# Side-chain swaps in a minibinder against class 2 adenylate cyclase

The target was a class 2 adenylate cyclase: MYEVELKVETDHEPVRERLDELGATFLGTVEQADTYYDAPHREFAETDEALRVRRESVDGESSAVMTYKGPKVDAESKTREEIETGVGDGDDAAAIFESVGFEAAATVRKERDRYRLDGYTVTLDSVAGAGSFVEVETEAEEIDAAREGAADLMRDLGLDPDEQIRTSYLGLLLDDADADARE

Starting binder: SKREEIEKYIEKLSRYFSPRVIEKLRKAADFLPPSVLDKYISIGEAINGSDEGDVIALQYLKKLRRLVQ

Computed backbone of the complex, before any changes:
Amino acid sequence: MYEVELKVETDHEPVRERLDELGATFLGTVEQADTYYDAPHREFAETDEALRVRRESVDGESSAVMTYKGPKVDAESKTREEIETGVGDGDDAAAIFESVGFEAAATVRKERDRYRLDGYTVTLDSVAGAGSFVEVETEAEEIDAAREGAADLMRDLGLDPDEQIRTSYLGLLLDDADADARE
Amino acid sequence: SKREEIEKYIEKLSRYFSPRVIEKLRKAADFLPPSVLDKYISIGEAINGSDEGDVIALQYLKKLRRLVQ
């Protein structure tokens, strides 16, 4: 199972208006705290893998999941294999990992508005210092068809899939800093 | 060797950064003071709402920083 994702930088309000016009279902504002782990016997950064405990809060309702993400597998999107399962207690999951030698490498926090439309999740992200972003994503076994559907949905939202971002947010910020310095 | 580790980390960072940033990192590893790497790390640590790629890239910047001086 793959998470197929396209992401563009854009202002949220025109996209929010289009989502409303298209009849998208608002899923709520999600607060996420993601802790990423290093393994004791391989370096995930070298293998392009991730292991994460995600703690979520949606309208005061808390939940937690464990996620494995495999290496990027698509040159035309940010697609990775994803294995995800819910856990009853995210702190206990973290303690289990730590007890067997995994170490927390970073915790990142997000606040996101999520919508459901045509079998896709549309997420409106604000990234401090980097800007406003929209992601169109779904889980699929067939990457090409899911990517094409995500691109079509982006066009329906008034966005250009050819402007998608494949670099990291950090990469975007470093490019901006260097462009300013060349002045 | 130390040089081989530096090139390995820079090659990994190319997955997340543009060629222009990568070229600047190569120059910083060879000739510029570590303050350039410290600036980049500071920017990476300030990102709220980052994803797995940002976590990985920041880790490699820190590894590179420890190798340079």

All structures and outcomes here were computed, and none was checked experimentally.

## Step 1: I47S and D51E

Tried I47S with D51E. Predicted verdict: a loss. Binder I47 had rested against target Y169, L170 and L173, while D51 had salt-bridged target K7 and K78. The variant could not be placed reliably, and either swap could have been responsible.

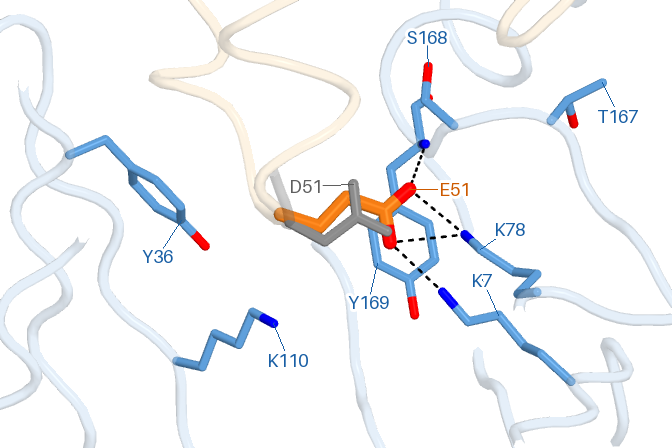
D51E near target K7, K78 and Y169, with the old side chain gray, the new one orange and target residues blue. Dashes in these pictures mark polar contacts in a single prediction; some don't hold up in repeat predictions, and the text doesn't count them.

## Step 2: I56Q

Bearing I56Q, the binder was predicted to bind less strongly. I56 had leaned on target A45, and with glutamine the docking became uncertain. A polar amide probably made a poorer partner for alanine's methyl group.

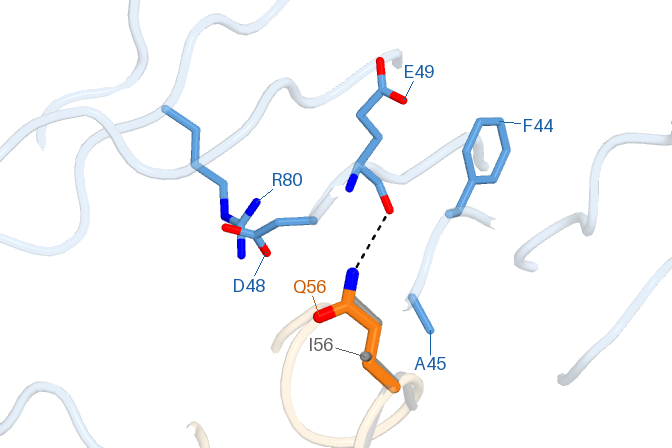
I56Q beside target F44, A45 and D48.

## Step 3: Y60L

Logged Y60L. Predicted affinity: greatly improved. In binder helix 4, tyrosine had touched target A45 and E46 and hydrogen-bonded to their backbone. Leucine kept only the A45 contact, but binder R15 and N48 gained hydrogen bonds to the backbone of target E46 and A128, respectively. The smaller side chain may have let the whole binder settle better. This became the reference.

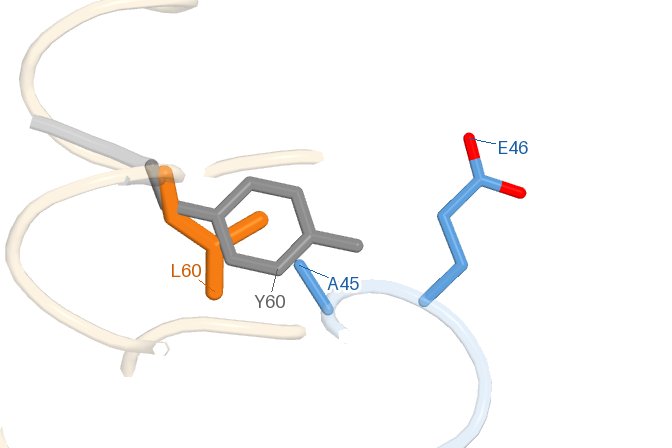
Y60L beside target A45 and E46.

## Step 4: K12I

Tried K12I. Predicted verdict: neutral. Isoleucine in binder helix 1 kept lysine's contact with target E46 and added target D48. Gains and losses elsewhere, including the loss of binder D51's salt bridge to target K78, apparently cancelled out. The reference kept K12.

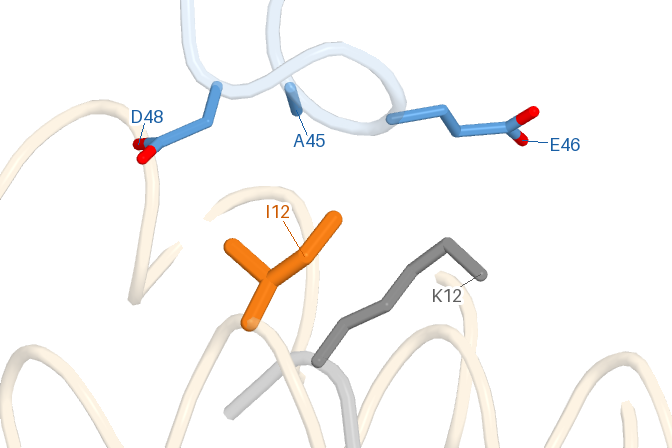
K12I near target A45, E46 and D48.

## Step 5: G49F and D51F

With G49F and D51F, the binder was predicted to bind far less strongly. In the binder's loop, G49 had shared a backbone hydrogen bond with target R109, and D51 had paired with two target lysines. No dependable complex emerged, perhaps reflecting crowding or the missing charge.

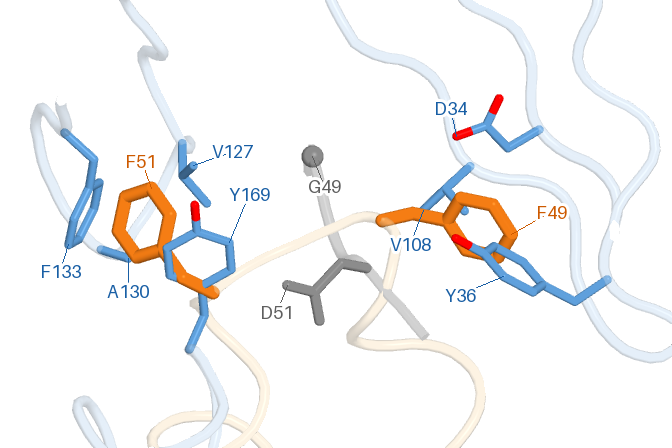
G49F and D51F overlaid on the earlier complex, near target Y36, V108 and Y169.

## Step 6: D54E and I56E

Logged D54E with I56E. Predicted affinity: much worse. Binder D54 had hydrogen-bonded to the backbone of target Y169 and L170, and I56 had touched target A45 and D48. The new placement was uncertain. Extra length at 54 could have spoiled those bonds, or an acid at 56 could have repelled target D48.

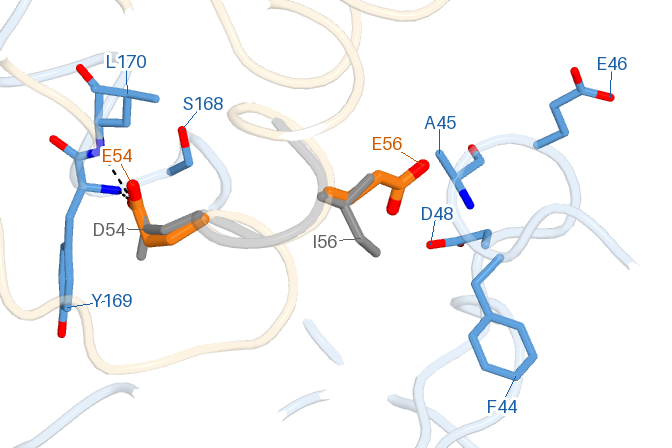
D54E and I56E near target A45, D48, Y169 and L170.

## Step 7: E52D

Tried E52D. Predicted verdict: a large loss. Binder E52 had lain against target Y36 and A50 and salt-bridged target K69 and R80. Aspartate held no lasting contact, and the binder sat differently. With the charge unchanged, losing one methylene of reach was the likely cause.

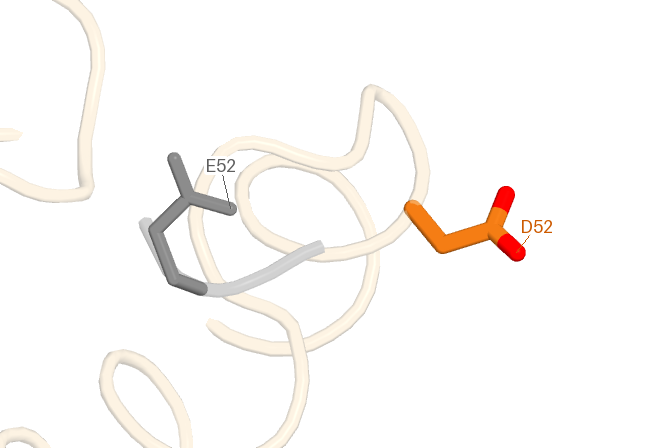
E52D with the binders superimposed and no target residue close enough to draw.

## Step 8: K12Q and L60Y

Carrying K12Q and L60Y, the binder was expected to bind much more weakly. Binder K12 had touched target E46, and L60 target A45, but the variant found no convincing position. Undoing step 3 was the obvious suspect, although K12Q was never tested alone.

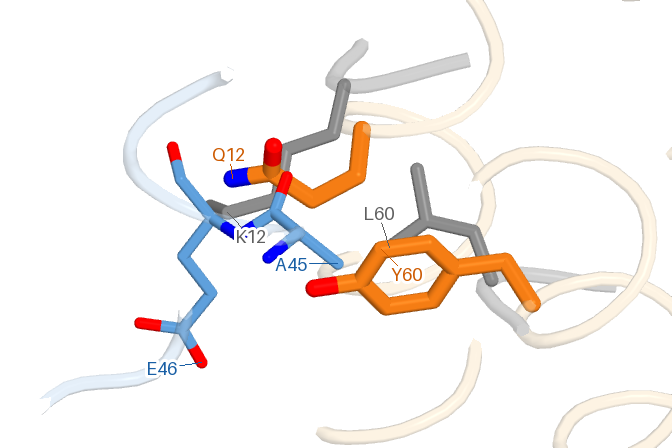
K12Q and L60Y beside target A45 and E46.

## Step 9: D51L

Logged D51L. Computed affinity: sharply worse. Leucine, though branched like aspartate, could not replace the salt bridges to target K7 and K78. The docking was unreliable, plausibly because those lysines had lost their countercharge.

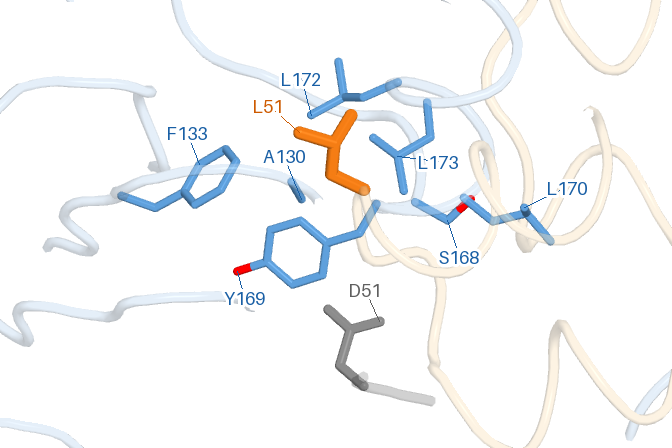
D51L overlaid on the earlier complex, near target F133, Y169 and L173.

## Step 10: I47V and D54Y

Tried I47V with D54Y. Predicted verdict: a large loss. Valine shortened the side chain facing target Y169, L170 and L173, while tyrosine replaced the small carboxylate that had bonded to the target backbone there. Without a trustworthy complex or single swaps, the effects could not be separated.

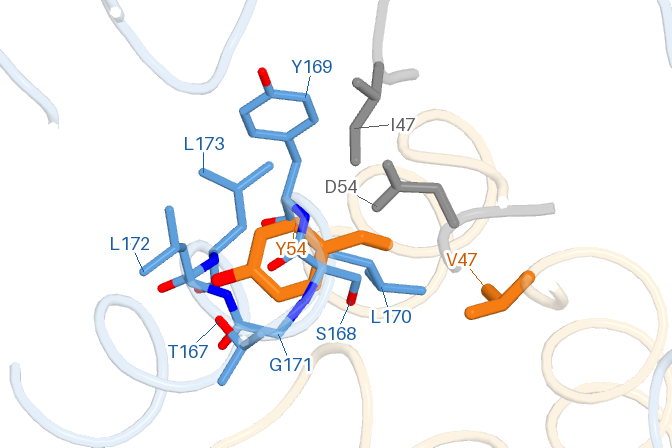
I47V and D54Y overlaid on the earlier complex, near target Y169, L170 and L173.

## Step 11: Y40L and Q59R

With Y40L and Q59R, modelled binding was far weaker. Binder Y40 had rested on target L174, and Q59 had hydrogen-bonded to target D38. The binder shifted, leaving neither replacement in stable contact. Arginine might have seemed a natural partner for D38, but no lasting salt bridge formed.

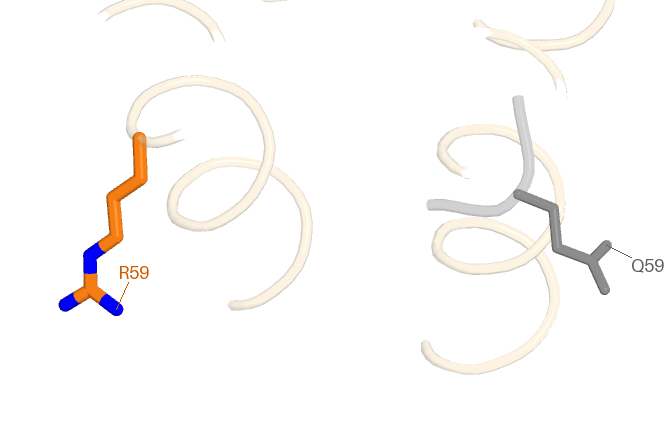
Q59R with the binders superimposed and no target residue within drawing range.

## Step 12: D51E

Logged D51E alone. Predicted affinity: much worse. The binder adopted another position, and glutamate retained neither salt bridge to target K7 and K78. Together with step 9, this suggested that the loop needed aspartate's length as well as its charge.

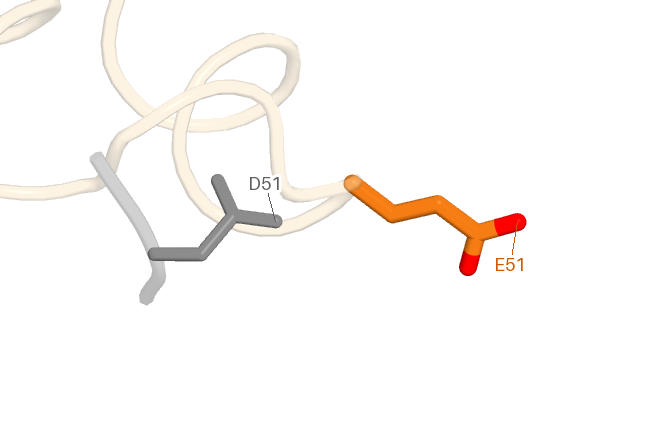
D51E with the binders superimposed and no target residue near enough to show.

## Step 13: R20A and N48S

Tried R20A with N48S. Predicted verdict: neutral. Alanine gave up binder R20's salt bridge and hydrogen bond to target D175, but also removed a positive charge near target R182, possibly an even trade. Serine preserved N48's bond to target A128, which ran between backbones. Neither swap was kept.

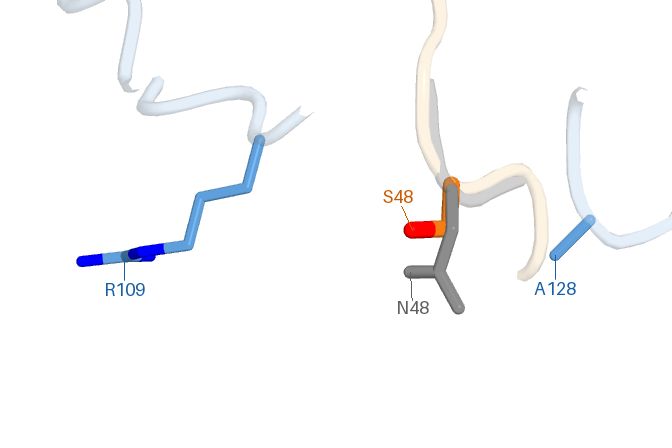
N48S beside target R109 and A128.

## Step 14: I47F and S50Q

Bearing I47F and S50Q, the binder was predicted to bind more strongly. Phenylalanine in helix 3 kept the contacts with target Y169, L170 and L173 and also reached V127. Binder S50 had only grazed the target, whereas Q50 lay against target V127 and Y169 and hydrogen-bonded through its backbone to target K110. Fuller coverage of this hydrophobic patch probably helped, though neither swap could be credited alone. Both entered the reference.

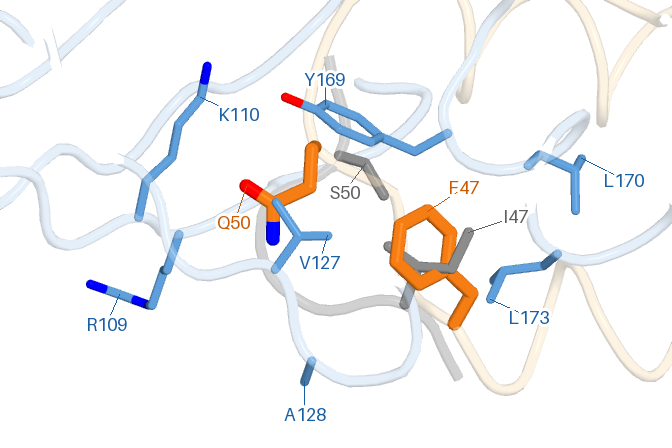
I47F and S50Q near target K110, V127, Y169 and L173.

## Step 15: R15N and R66E

Logged R15N with R66E. Predicted affinity: improved. Binder N15 kept arginine's backbone hydrogen bond to target K72 but dropped its contacts with target E46 and D48. Binder position 66 had no persistent contact before or after. Although binder D51 newly touched target Y169, the contacts did not clearly explain the gain. Both swaps were carried forward.

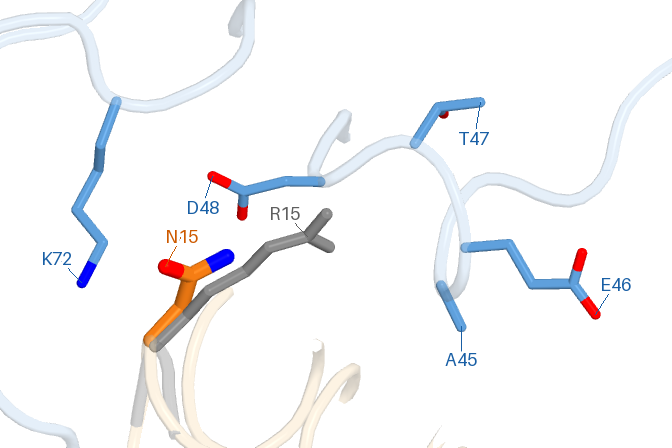
R15N near target E46, D48 and K72.

## Step 16: N15Y and I56L

Tried N15Y with I56L. Predicted verdict: a loss. Binder Y15 retained the backbone bond to target K72, and L56 added target F44 to the contacts with A45 and D48. Elsewhere, binder K24 and D51 stopped nestling against target D178 and Y169, respectively. The local contacts offered no clear explanation.

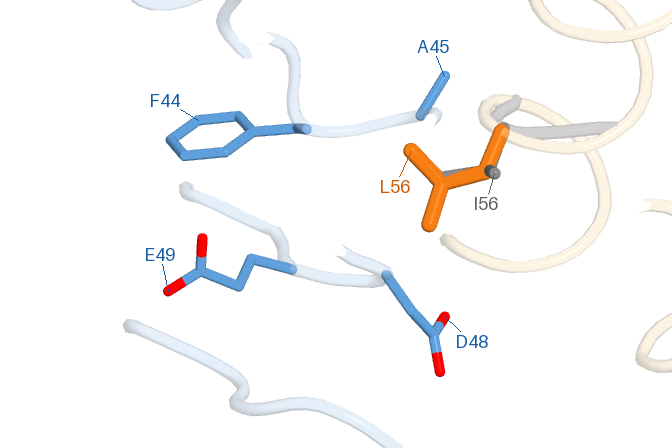
I56L beside target F44, A45 and D48.

## Step 17: V21P and L61R

With V21P and L61R, the binder was expected to bind far less strongly. Binder V21 had sat against target L174 and D175, while L61 had only brushed target L170. No reliable arrangement emerged. Proline might have distorted helix 2, or arginine might have disturbed the binder's own packing.

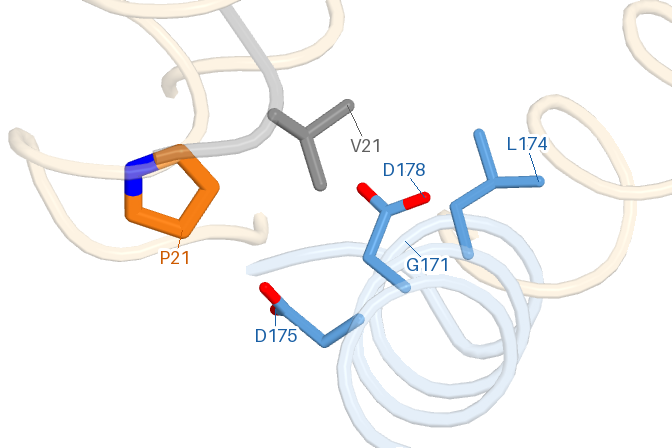
V21P overlaid on the earlier complex, near target L174 and D175.

## Step 18: V21K and Q50L

Logged V21K with Q50L. Predicted affinity: much worse. Binder K21 kept valine's contacts and added salt bridges to target D175 and D178. However, L50 touched target V108 in place of K110, V127 and Y169, and binder F47 lost target L170. The new charge pairs apparently did not make up for the lost packing.

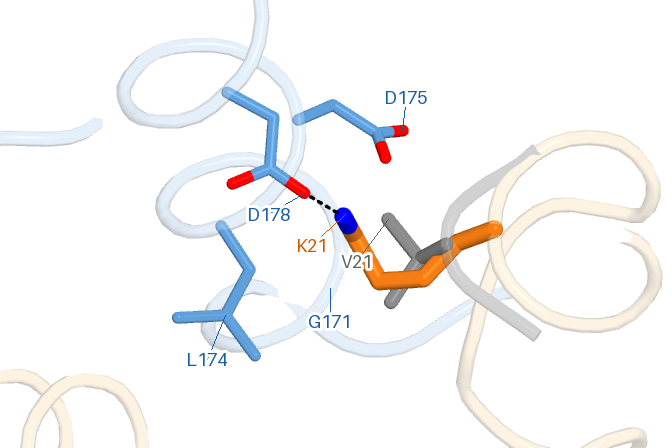
V21K near target L174, D175 and D178.

## The final design and what the target wants

The best design came from step 15. It carried R15N, I47F, S50Q, Y60L and R66E, and was predicted to bind far better than the start.

Final binder: SKREEIEKYIEKLSNYFSPRVIEKLRKAADFLPPSVLDKYISIGEAFNGQDEGDVIALQLLKKLRELVQ

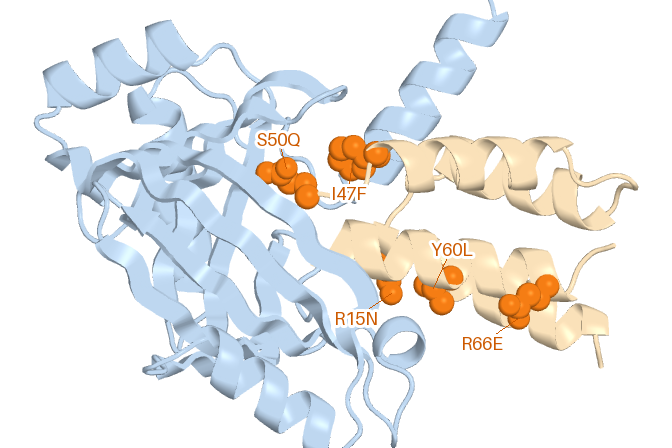
The final complex, with the target pale blue, the binder pale orange and side chains changed from the start as orange spheres.

The predictions favored acids of exact length: binder D51 for target K7 and K78, and binder E52 for target K69 and R80. Binder D54, bonded to the backbone of target Y169 and L170, also looked worth keeping, though it was only changed alongside other swaps.

Against target A45, they favored aliphatic side chains, with leucine at binder position 60 and isoleucine at 56. Around target V127 and Y169, they favored the larger binder pair F47 and Q50, while binder F17, V21 and Y40 covered nearby target L174. Binder positions 12, 20 and 48 each tolerated a replacement.

They argued against resizing or neutralizing the key acids, putting polar groups at binder position 56 or tyrosine at 60, and trading established packing for extra salt bridges.